Scientist: The site we are looking at has a proline on a loop, just past a strand with a run of isoleucines. The protein is molybdopterin adenylyltransferase from the Terrabacteria group, possibly just one domain of it, and the binder is a 63-residue minibinder.

The target sequence is MIKIAVVTISDSASRGQRESTSDKVIAEMVKNIGSVESQIIIPDELDTIVECLQKLADENFMDIILTTGGTGLSPRDVTPEATYKVIDREIIGIPEKMRIETSKYSPNAILSRAVAGTRKDTLIINLPGSPKAVKECLGTILPVLVHTVDVIKGRVVRCGG

The starting binder is DKEAIELAKELYKKAKEKAKKEGTSKYFAFFIAATILYKEAKKEDANKETLKKILRKHLKKLN

Backbone model:
């Protein structure tokens, strides 16, 4: 069974008037492909994000870590930088697909600085902060998540692009 | 009104109590959160109001 962690990168400024439900949206969308083992909320602090991702991957052996928040252009948005410090290899196509497909709904989608990559056997993917944007982005990549994990773990031969 | 450090300690303690009754593997995320947020709360430049809100959310999820 695929083990999934959800990490909410949250600052008081990033949460508008309504309580964020992005972690609930993520959990609902992935429930049929894996078990959500962890839902953690942490602030927009570089070293805090790095430590959280490292612990989930190295100590708790998550197969997929999905982050939400901190991928925009604000000076406080540091999730991509933290993710770069953690991953061994970048998977450029995942955030490219998310930006291209969601630009159909918002021209601002191309401003996303989302990153995806692997740390050993763990797939890490940055998602946007809002529930609507999460649904659009995650929906785009959901069909390939299981296969991606299987390839990372050496369970299947890569079928190419 | 509790300080962020005290909320982090409370989160760790309650997660430990639940883990004793229901098993450690169900609560590992709360141990991670408590540990990391405790370290952040001890910093001189910590945004303590943000940390208190985050810690209260974790405590609510634990119940």
């Amino acid at each position: 069974m695929i083990k999934i962690a959800v990490v909410t990168i949250s600052d008081s400024a990033s949460r508008g008037q309504r309580e964020s439900t992005s972690d609930k949206v993520i959990a609902e969308m992935v429930k049929n492909i894996g078990s959500v083992e962890s839902q953690i909320i942490i602030p927009d602090e570089l070293d805090t994000i790095v430590e959280c991702l490292q612990k989930l991957a190295d100590e708790n052996f998550m197969d997929i870590i999905l982050t939400t928040g901190g991928t925009g252009l604000s000076p406080r948005d540091v999730t991509p930088e933290a993710t770069y410090k953690v991953i061994d290899r970048e998977i450029i196509g995942i955030p490219e697909k998310m930006r291209i497909e969601t630009s159909k709904y918002s021209p601002n989608a191309i401003l996303s600085r989302a990153v995806a990559g692997t740390r050993k056997d763990t797939l890490i993917i940055n998602l946007p902060g809002s529930p609507k944007a999460v649904k659009e982005c995650l929906g785009t990549i959901l069909p390939v998540l299981v296969h991606t994990v299987d390839v990372i773990k050496g369970r299947v031969v890569r079928c190419g692009g | 009104d509790k300080e962020a450090i005290e909320l982090a300690k409370e989160l760790y303690k309650k997660a430990k109590e639940k883990a004793k009754k229901e098993g450690t593997s169900k609560y590992f995320a709360f141990f991670i959160a408590a540990t990391i947020l405790y370290k952040e709360a001890k910093k001189e430049d910590a945004n303590k109001e943000t940390l208190k809100k985050i810690l209260r959310k974790h405590l609510k999820k634990l119940n």

How does it sit?

Colleague: Its second and third helices lie against the target's Ile40, Ile41, Ile42 and Pro43 and the neighbouring helix that carries Thr48 and Glu51. Every structure and every effect on binding here is computed by a predictive model, not measured.

Scientist: The starting design is the current lead, then, and all swaps are in the binder. Round one pairs I36M with K57R. Ile36 rests against the target's Thr48, Glu51, Cys52 and Lys55, and Lys57 against its Ile41.

Colleague: The pair is predicted to be strongly deleterious, with no reliable binding mode left. Methionine is longer than isoleucine and arginine bulkier than lysine, so either might fit poorly.

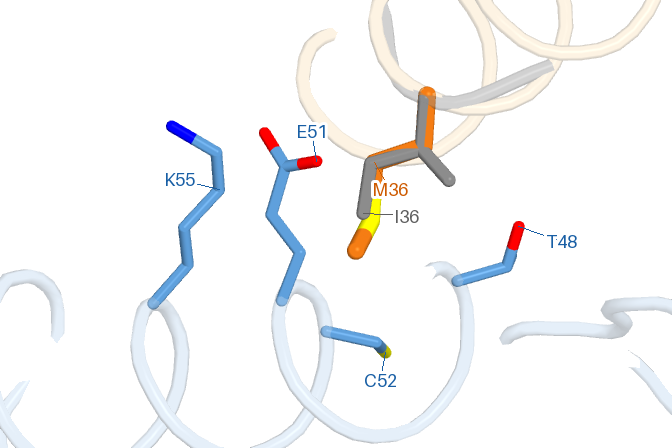
I36M overlaid on the earlier pose near target Thr48, Glu51, Cys52 and Lys55, with the old side chain gray, the new one orange and target residues blue. Here and below, any dashes link polar atoms that lie close in one sampled model; some don't hold up in repeat predictions, and the text doesn't count them.

Scientist: What about E40Q with H58Y? Glu40 touches the target's Glu45 and hydrogen-bonds to its Thr48, with the like charges of Glu45 and Asp47 close by. His58 lies on target Ile41 and hydrogen-bonds to its backbone.

Colleague: Together they are predicted to be severely deleterious, and the binder's placement becomes uncertain. Tyrosine may be unable to reproduce histidine's backbone bond, though this round alone cannot separate the swaps.

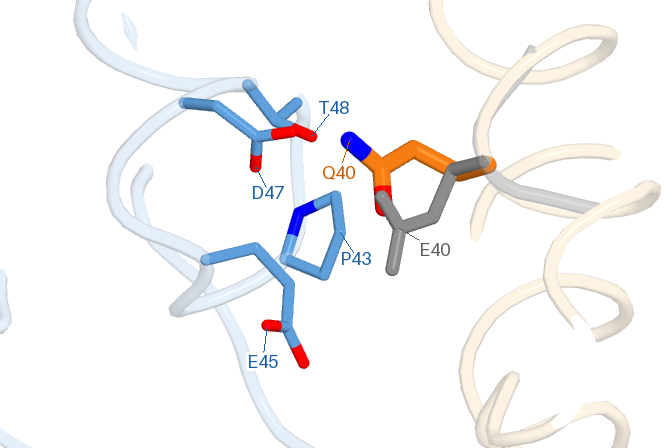
E40Q overlaid on the earlier pose beside target Pro43, Glu45, Asp47 and Thr48.

Scientist: Round three is L51M and I54T. Leu51 sits on the target's Pro43, and Ile54 spans its Ile41, Ile42 and Pro43.

Colleague: A large deleterious effect is predicted, without a dependable pose. Threonine puts a hydroxyl on a nonpolar patch and methionine changes the shape covering the proline, so both are suspects.

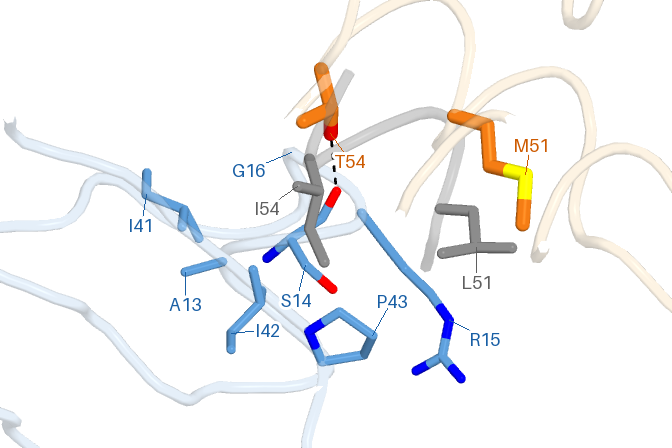
I54T and L51M near target Ile41, Ile42 and Pro43.

Scientist: And E40D with K61A? Glu40 has its bond to target Thr48, and Lys61 forms a salt bridge with target Asp23.

Colleague: That is predicted to be highly deleterious, and no convincing complex emerges. Aspartate keeps the negative charge with less reach, while alanine cannot make a salt bridge. Either could matter.

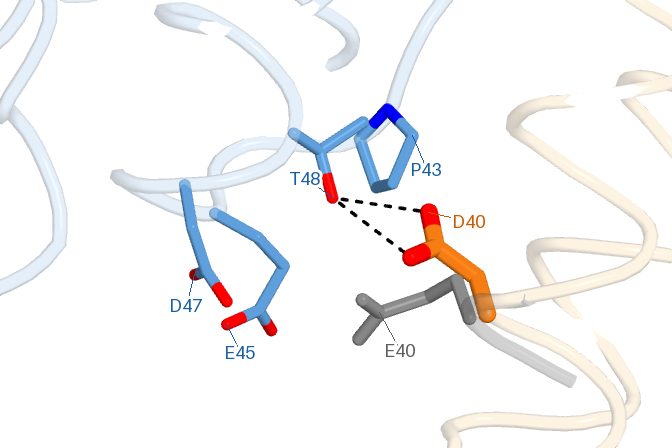
E40D beside target Pro43, Glu45, Asp47 and Thr48.

Scientist: Round five is F28W by itself. Phe28 contacts the target's Glu37, Ser38, Asn60 and Met62.

Colleague: Tryptophan is predicted to be strongly deleterious, leaving the docking unresolved. Its larger ring system probably does not fit the space phenylalanine occupies.

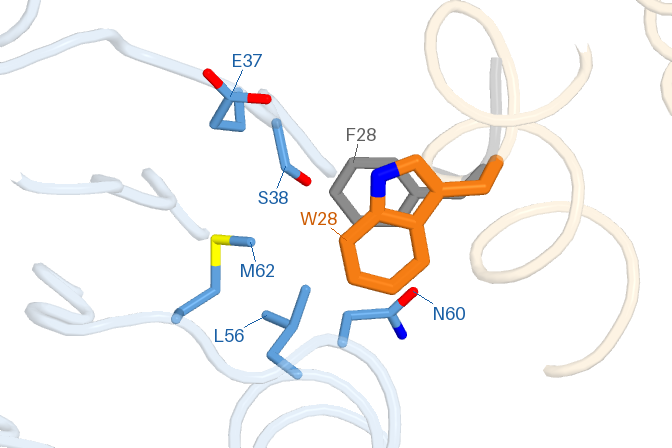
F28W overlaid on the earlier pose among target Glu37, Ser38, Leu56, Asn60 and Met62.

Scientist: Next come L37E and K61L. Leu37 only grazes the target's Ile41 and Pro43, and Lys61 pairs with its Asp23.

Colleague: The prediction is sharply deleterious, with no trustworthy pose. The salt bridge is given up just as a charge arrives beside a nonpolar surface, and the cost could come from either.

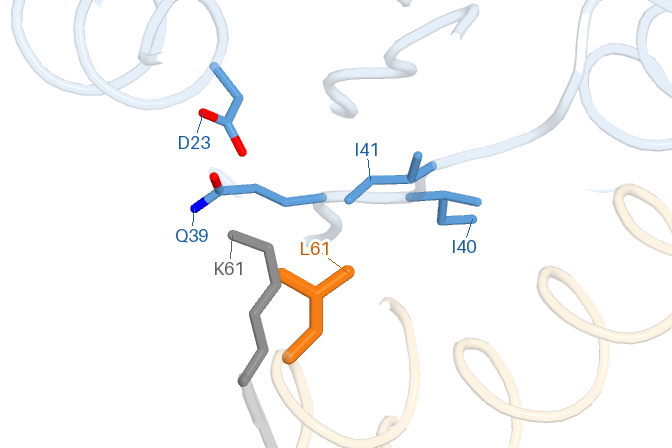
K61L overlaid on the earlier pose near target Asp23, Gln39, Ile40 and Ile41.

Scientist: How does A29I fare? Ala29 sits against the target's Ser38 and Ile40.

Colleague: It is predicted to be very deleterious, and the binder finds no clear seat. The helix likely runs so close to the strand that a methyl group fits where a branched side chain cannot.

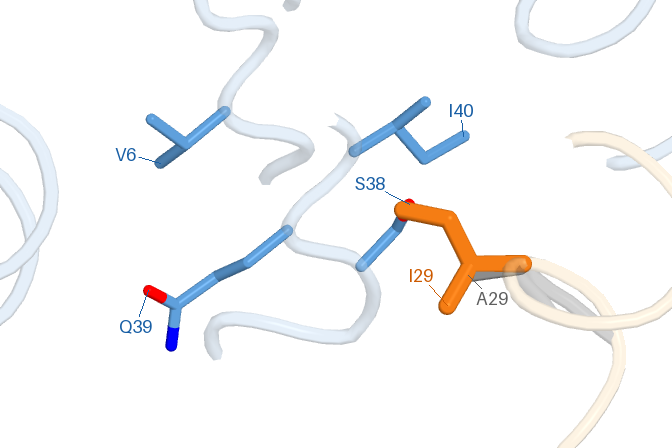
A29I overlaid on the earlier pose facing target Ser38, Gln39 and Ile40.

Scientist: Round eight combines I36N and K53Q. Ile36 leans on the target helix from Thr48 to Lys55, while Lys53 just brushes target Ser12 and Arg15.

Colleague: These are predicted to be heavily deleterious, with no settled orientation. I suspect asparagine, which is polar and less suited to a helix, but K53Q is not ruled out.

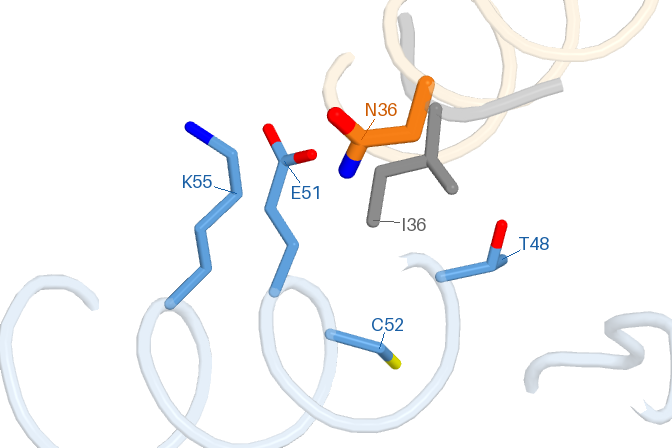
I36N overlaid on the earlier pose against target Thr48, Glu51, Cys52 and Lys55.

Scientist: What does L51V do alone? Leu51's partner is the target's Pro43.

Colleague: It is predicted to be plainly deleterious, though less so than the earlier rounds. Val51 keeps no consistent contact with the target, presumably being too short to reach the proline. The binder's Phe28 also loses target Glu37, Ser38 and Met62.

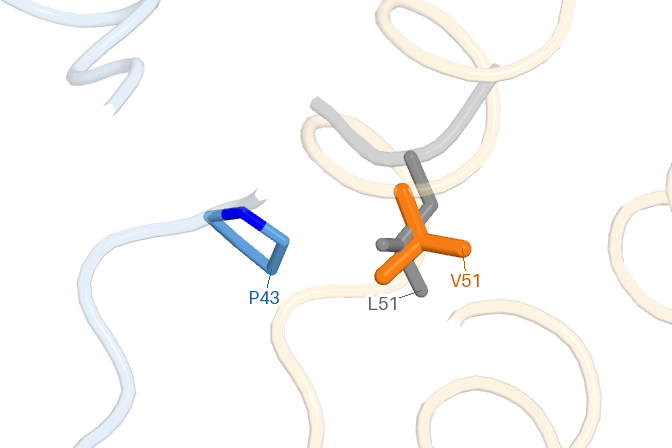
L51V beside target Pro43.

Scientist: Then there is A29S with E40N. Ala29 meets target Ser38 and Ile40, and Glu40 meets target Glu45 and Thr48.

Colleague: A strongly deleterious effect is predicted, and the pose is unreliable. Serine brings polarity into a close contact, and asparagine may fall short of Thr48. Their shares cannot be told apart.

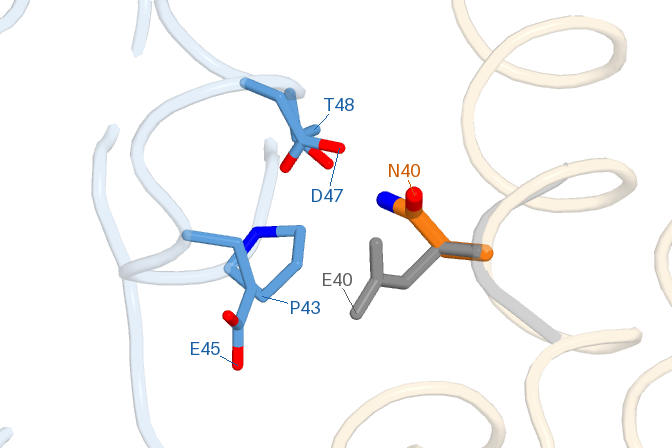
E40N overlaid on the earlier pose near target Pro43, Glu45, Asp47 and Thr48.

Scientist: Round eleven has I32N and K53E. Ile32 nestles among the target's Ile40, Lys55 and Leu56, and Lys53 skims its Ser12 and Arg15.

Colleague: This is predicted to be severely deleterious, with no credible arrangement of the chains. Asparagine seems a poor match for that largely nonpolar groove, although the charge reversal could contribute.

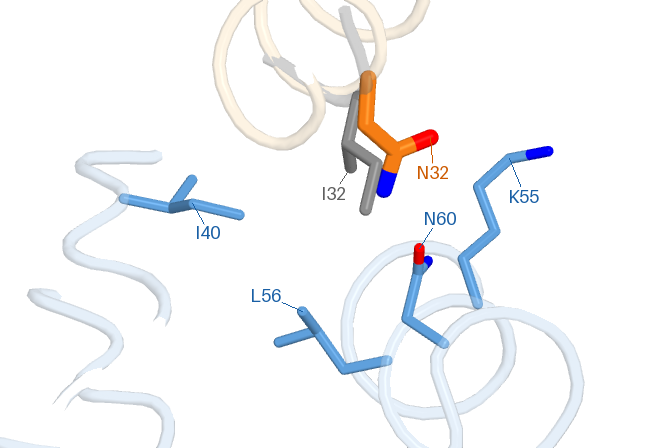
I32N overlaid on the earlier pose among target Ile40, Lys55, Leu56 and Asn60.

Scientist: What about E40Q on its own? Glu40 bonds to the target's Thr48, close to its acidic Glu45 and Asp47.

Colleague: It is predicted to be clearly beneficial, and this design becomes the current lead. Gln40 still touches Glu45 and hydrogen-bonds to Thr48, so it probably removes the repulsion while keeping the reach. That points to H58Y as the problem in round two. The binder's Phe28 loses target Glu37, Ser38 and Met62 here too, so those contacts seem dispensable.

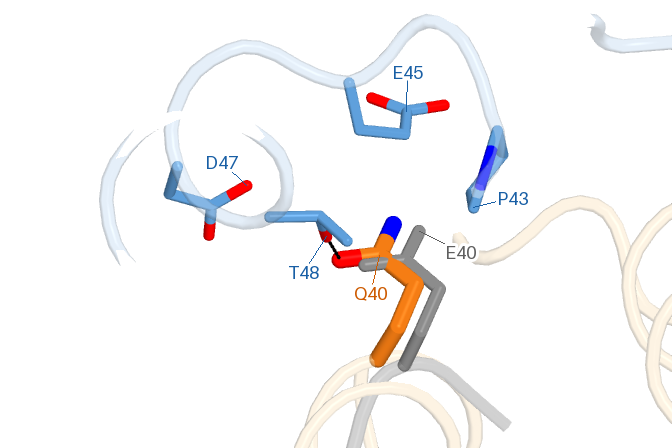
E40Q next to target Pro43, Glu45, Asp47 and Thr48.

Scientist: With Gln40 carried forward, round thirteen adds A33S and K43L. Ala33 lightly touches target Ile40, and Lys43, on a loop, has a salt bridge to target Asp47.

Colleague: The combination is predicted to be very deleterious, and the binding mode is no longer well defined. Leucine cannot pair with aspartate, and serine places a hydroxyl near a nonpolar side chain. Either may be responsible.

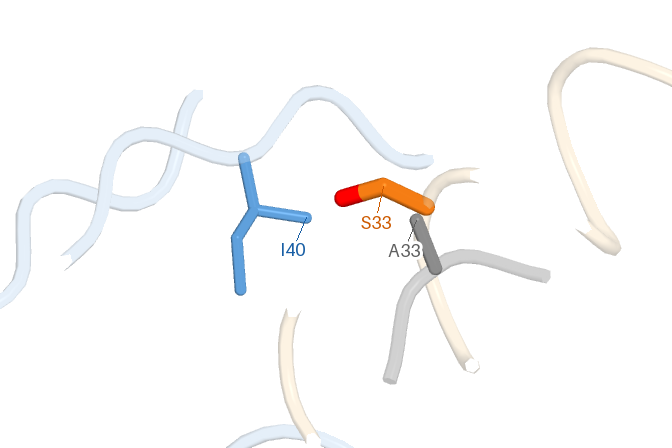
A33S facing target Ile40.

Scientist: And L51A with K57A? Leu51 covers the target's Pro43, and in the current lead Lys57 lies against its Glu19 and Ile41.

Colleague: They are predicted to be strongly deleterious, with no firm placement. Both remove packing surface. Valine already seemed too short at position 51, so alanine probably is too, but K57A may add to the loss.

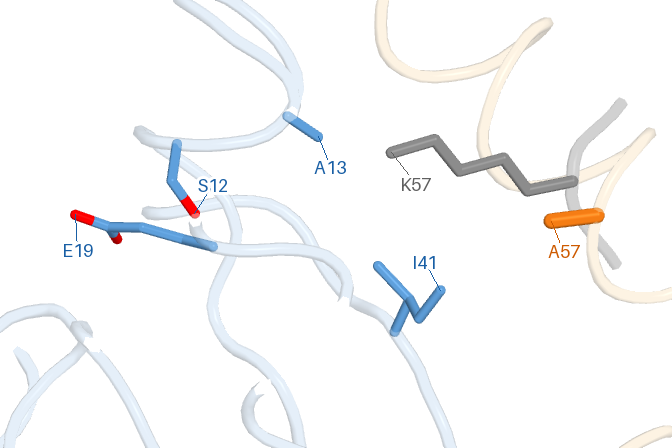
K57A near target Ser12, Ala13, Glu19 and Ile41.

Scientist: Round fifteen is K43R. Lys43 makes that salt bridge with the target's Asp47.

Colleague: Despite keeping the charge, it is predicted to be highly deleterious. Arg43 holds no steady target contact, and the binder's Ile54 comes off target Ile42. Arginine's geometry may not suit the bridge, but the contacts don't fully explain so large a drop.

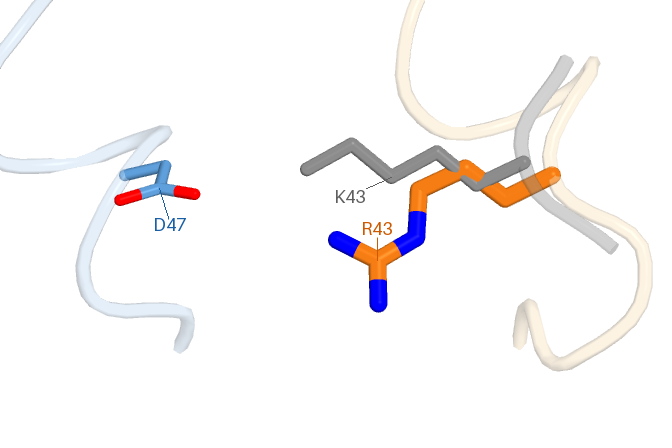
K43R beside target Asp47.

Scientist: What of S25R with I36V? Ser25 is on a loop with no regular partner, and Ile36 contacts the target's Thr48, Glu51, Cys52 and Lys55.

Colleague: The pair is predicted to be clearly beneficial, and both swaps join Gln40 in the current lead. Arg25 forms a salt bridge with target Glu37. Val36 keeps Thr48 and Glu51 but gives up Cys52 and Lys55, while the binder's Ile32 picks up Cys52. The gain could come from the new bridge, an easier fit for the smaller side chain, or both.

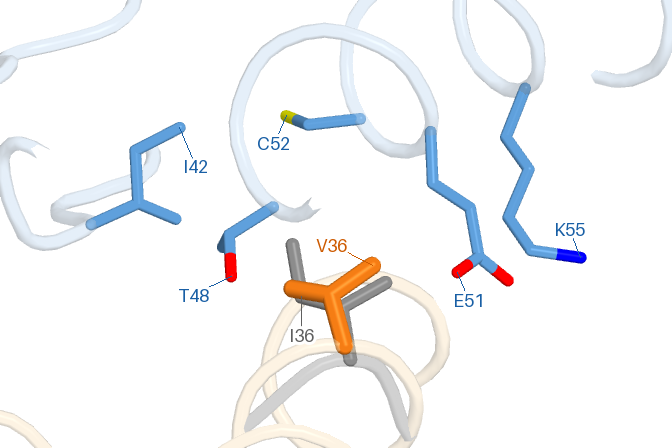
I36V among target Ile42, Thr48, Glu51, Cys52 and Lys55.

Scientist: Round seventeen takes that design and makes F28T and A29V. Phe28 now rests on target Asn60, and Ala29 on target Ser38 and Ile40.

Colleague: A large deleterious effect is predicted, and the pose becomes doubtful. Valine may crowd the strand as isoleucine seemed to, while threonine gives up the aromatic surface. Neither is tested alone.

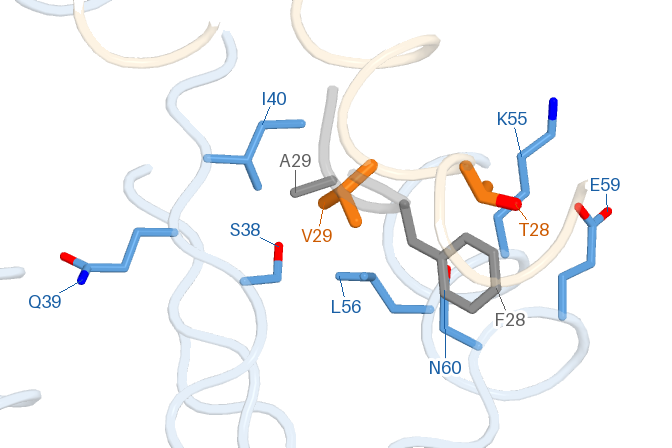
A29V and F28T near target Ser38, Gln39, Ile40, Leu56 and Asn60.

Scientist: So which design is best overall?

Colleague: The one from round sixteen, carrying S25R, I36V and E40Q. It is predicted to be far better than the start, with a confidently modelled interface.

Its sequence is DKEAIELAKELYKKAKEKAKKEGTRKYFAFFIAATVLYKQAKKEDANKETLKKILRKHLKKLN

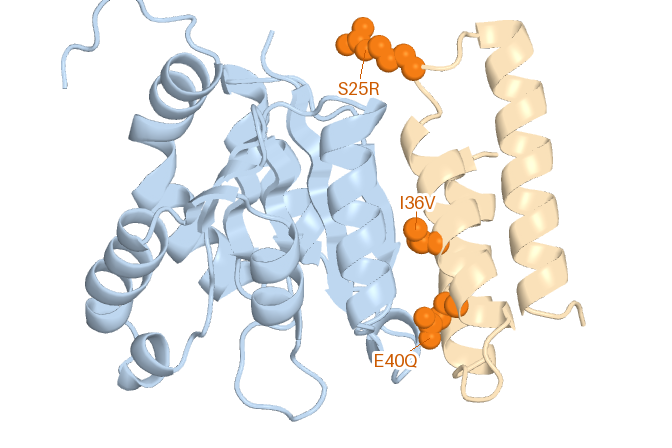
The whole final complex, with the target pale blue, the binder pale orange and side chains that differ from the start as orange spheres.

Scientist: What does this target want from a binder?

Colleague: The predictions favor a closely fitted nonpolar centre. The binder's Ala29 stays small against target Ser38 and Ile40, Leu51 is long enough to reach Pro43, and Phe28 does better than tryptophan beside Asn60. Binder Ile32 fills the groove by target Ile40 and Leu56, Val36 meets Thr48 and Glu51, and Ile54 covers Ile41 to Pro43, though none of those binder positions is varied alone.

Around that centre, they favor matched polar partners: neutral Gln40 bonding to target Thr48, His58 bonding to the backbone of Ile41, and Lys43 pairing with Asp47. Binder Lys39 and Arg25 also bridge to target Glu51 and Glu37, with their separate worth unknown. The predictions argue against extra bulk at binder positions 28 and 29, shortening 51, arginine at 43, a negative charge at 40 and probably tyrosine at 58. Paired swaps also suggest keeping polar side chains out of the nonpolar centre.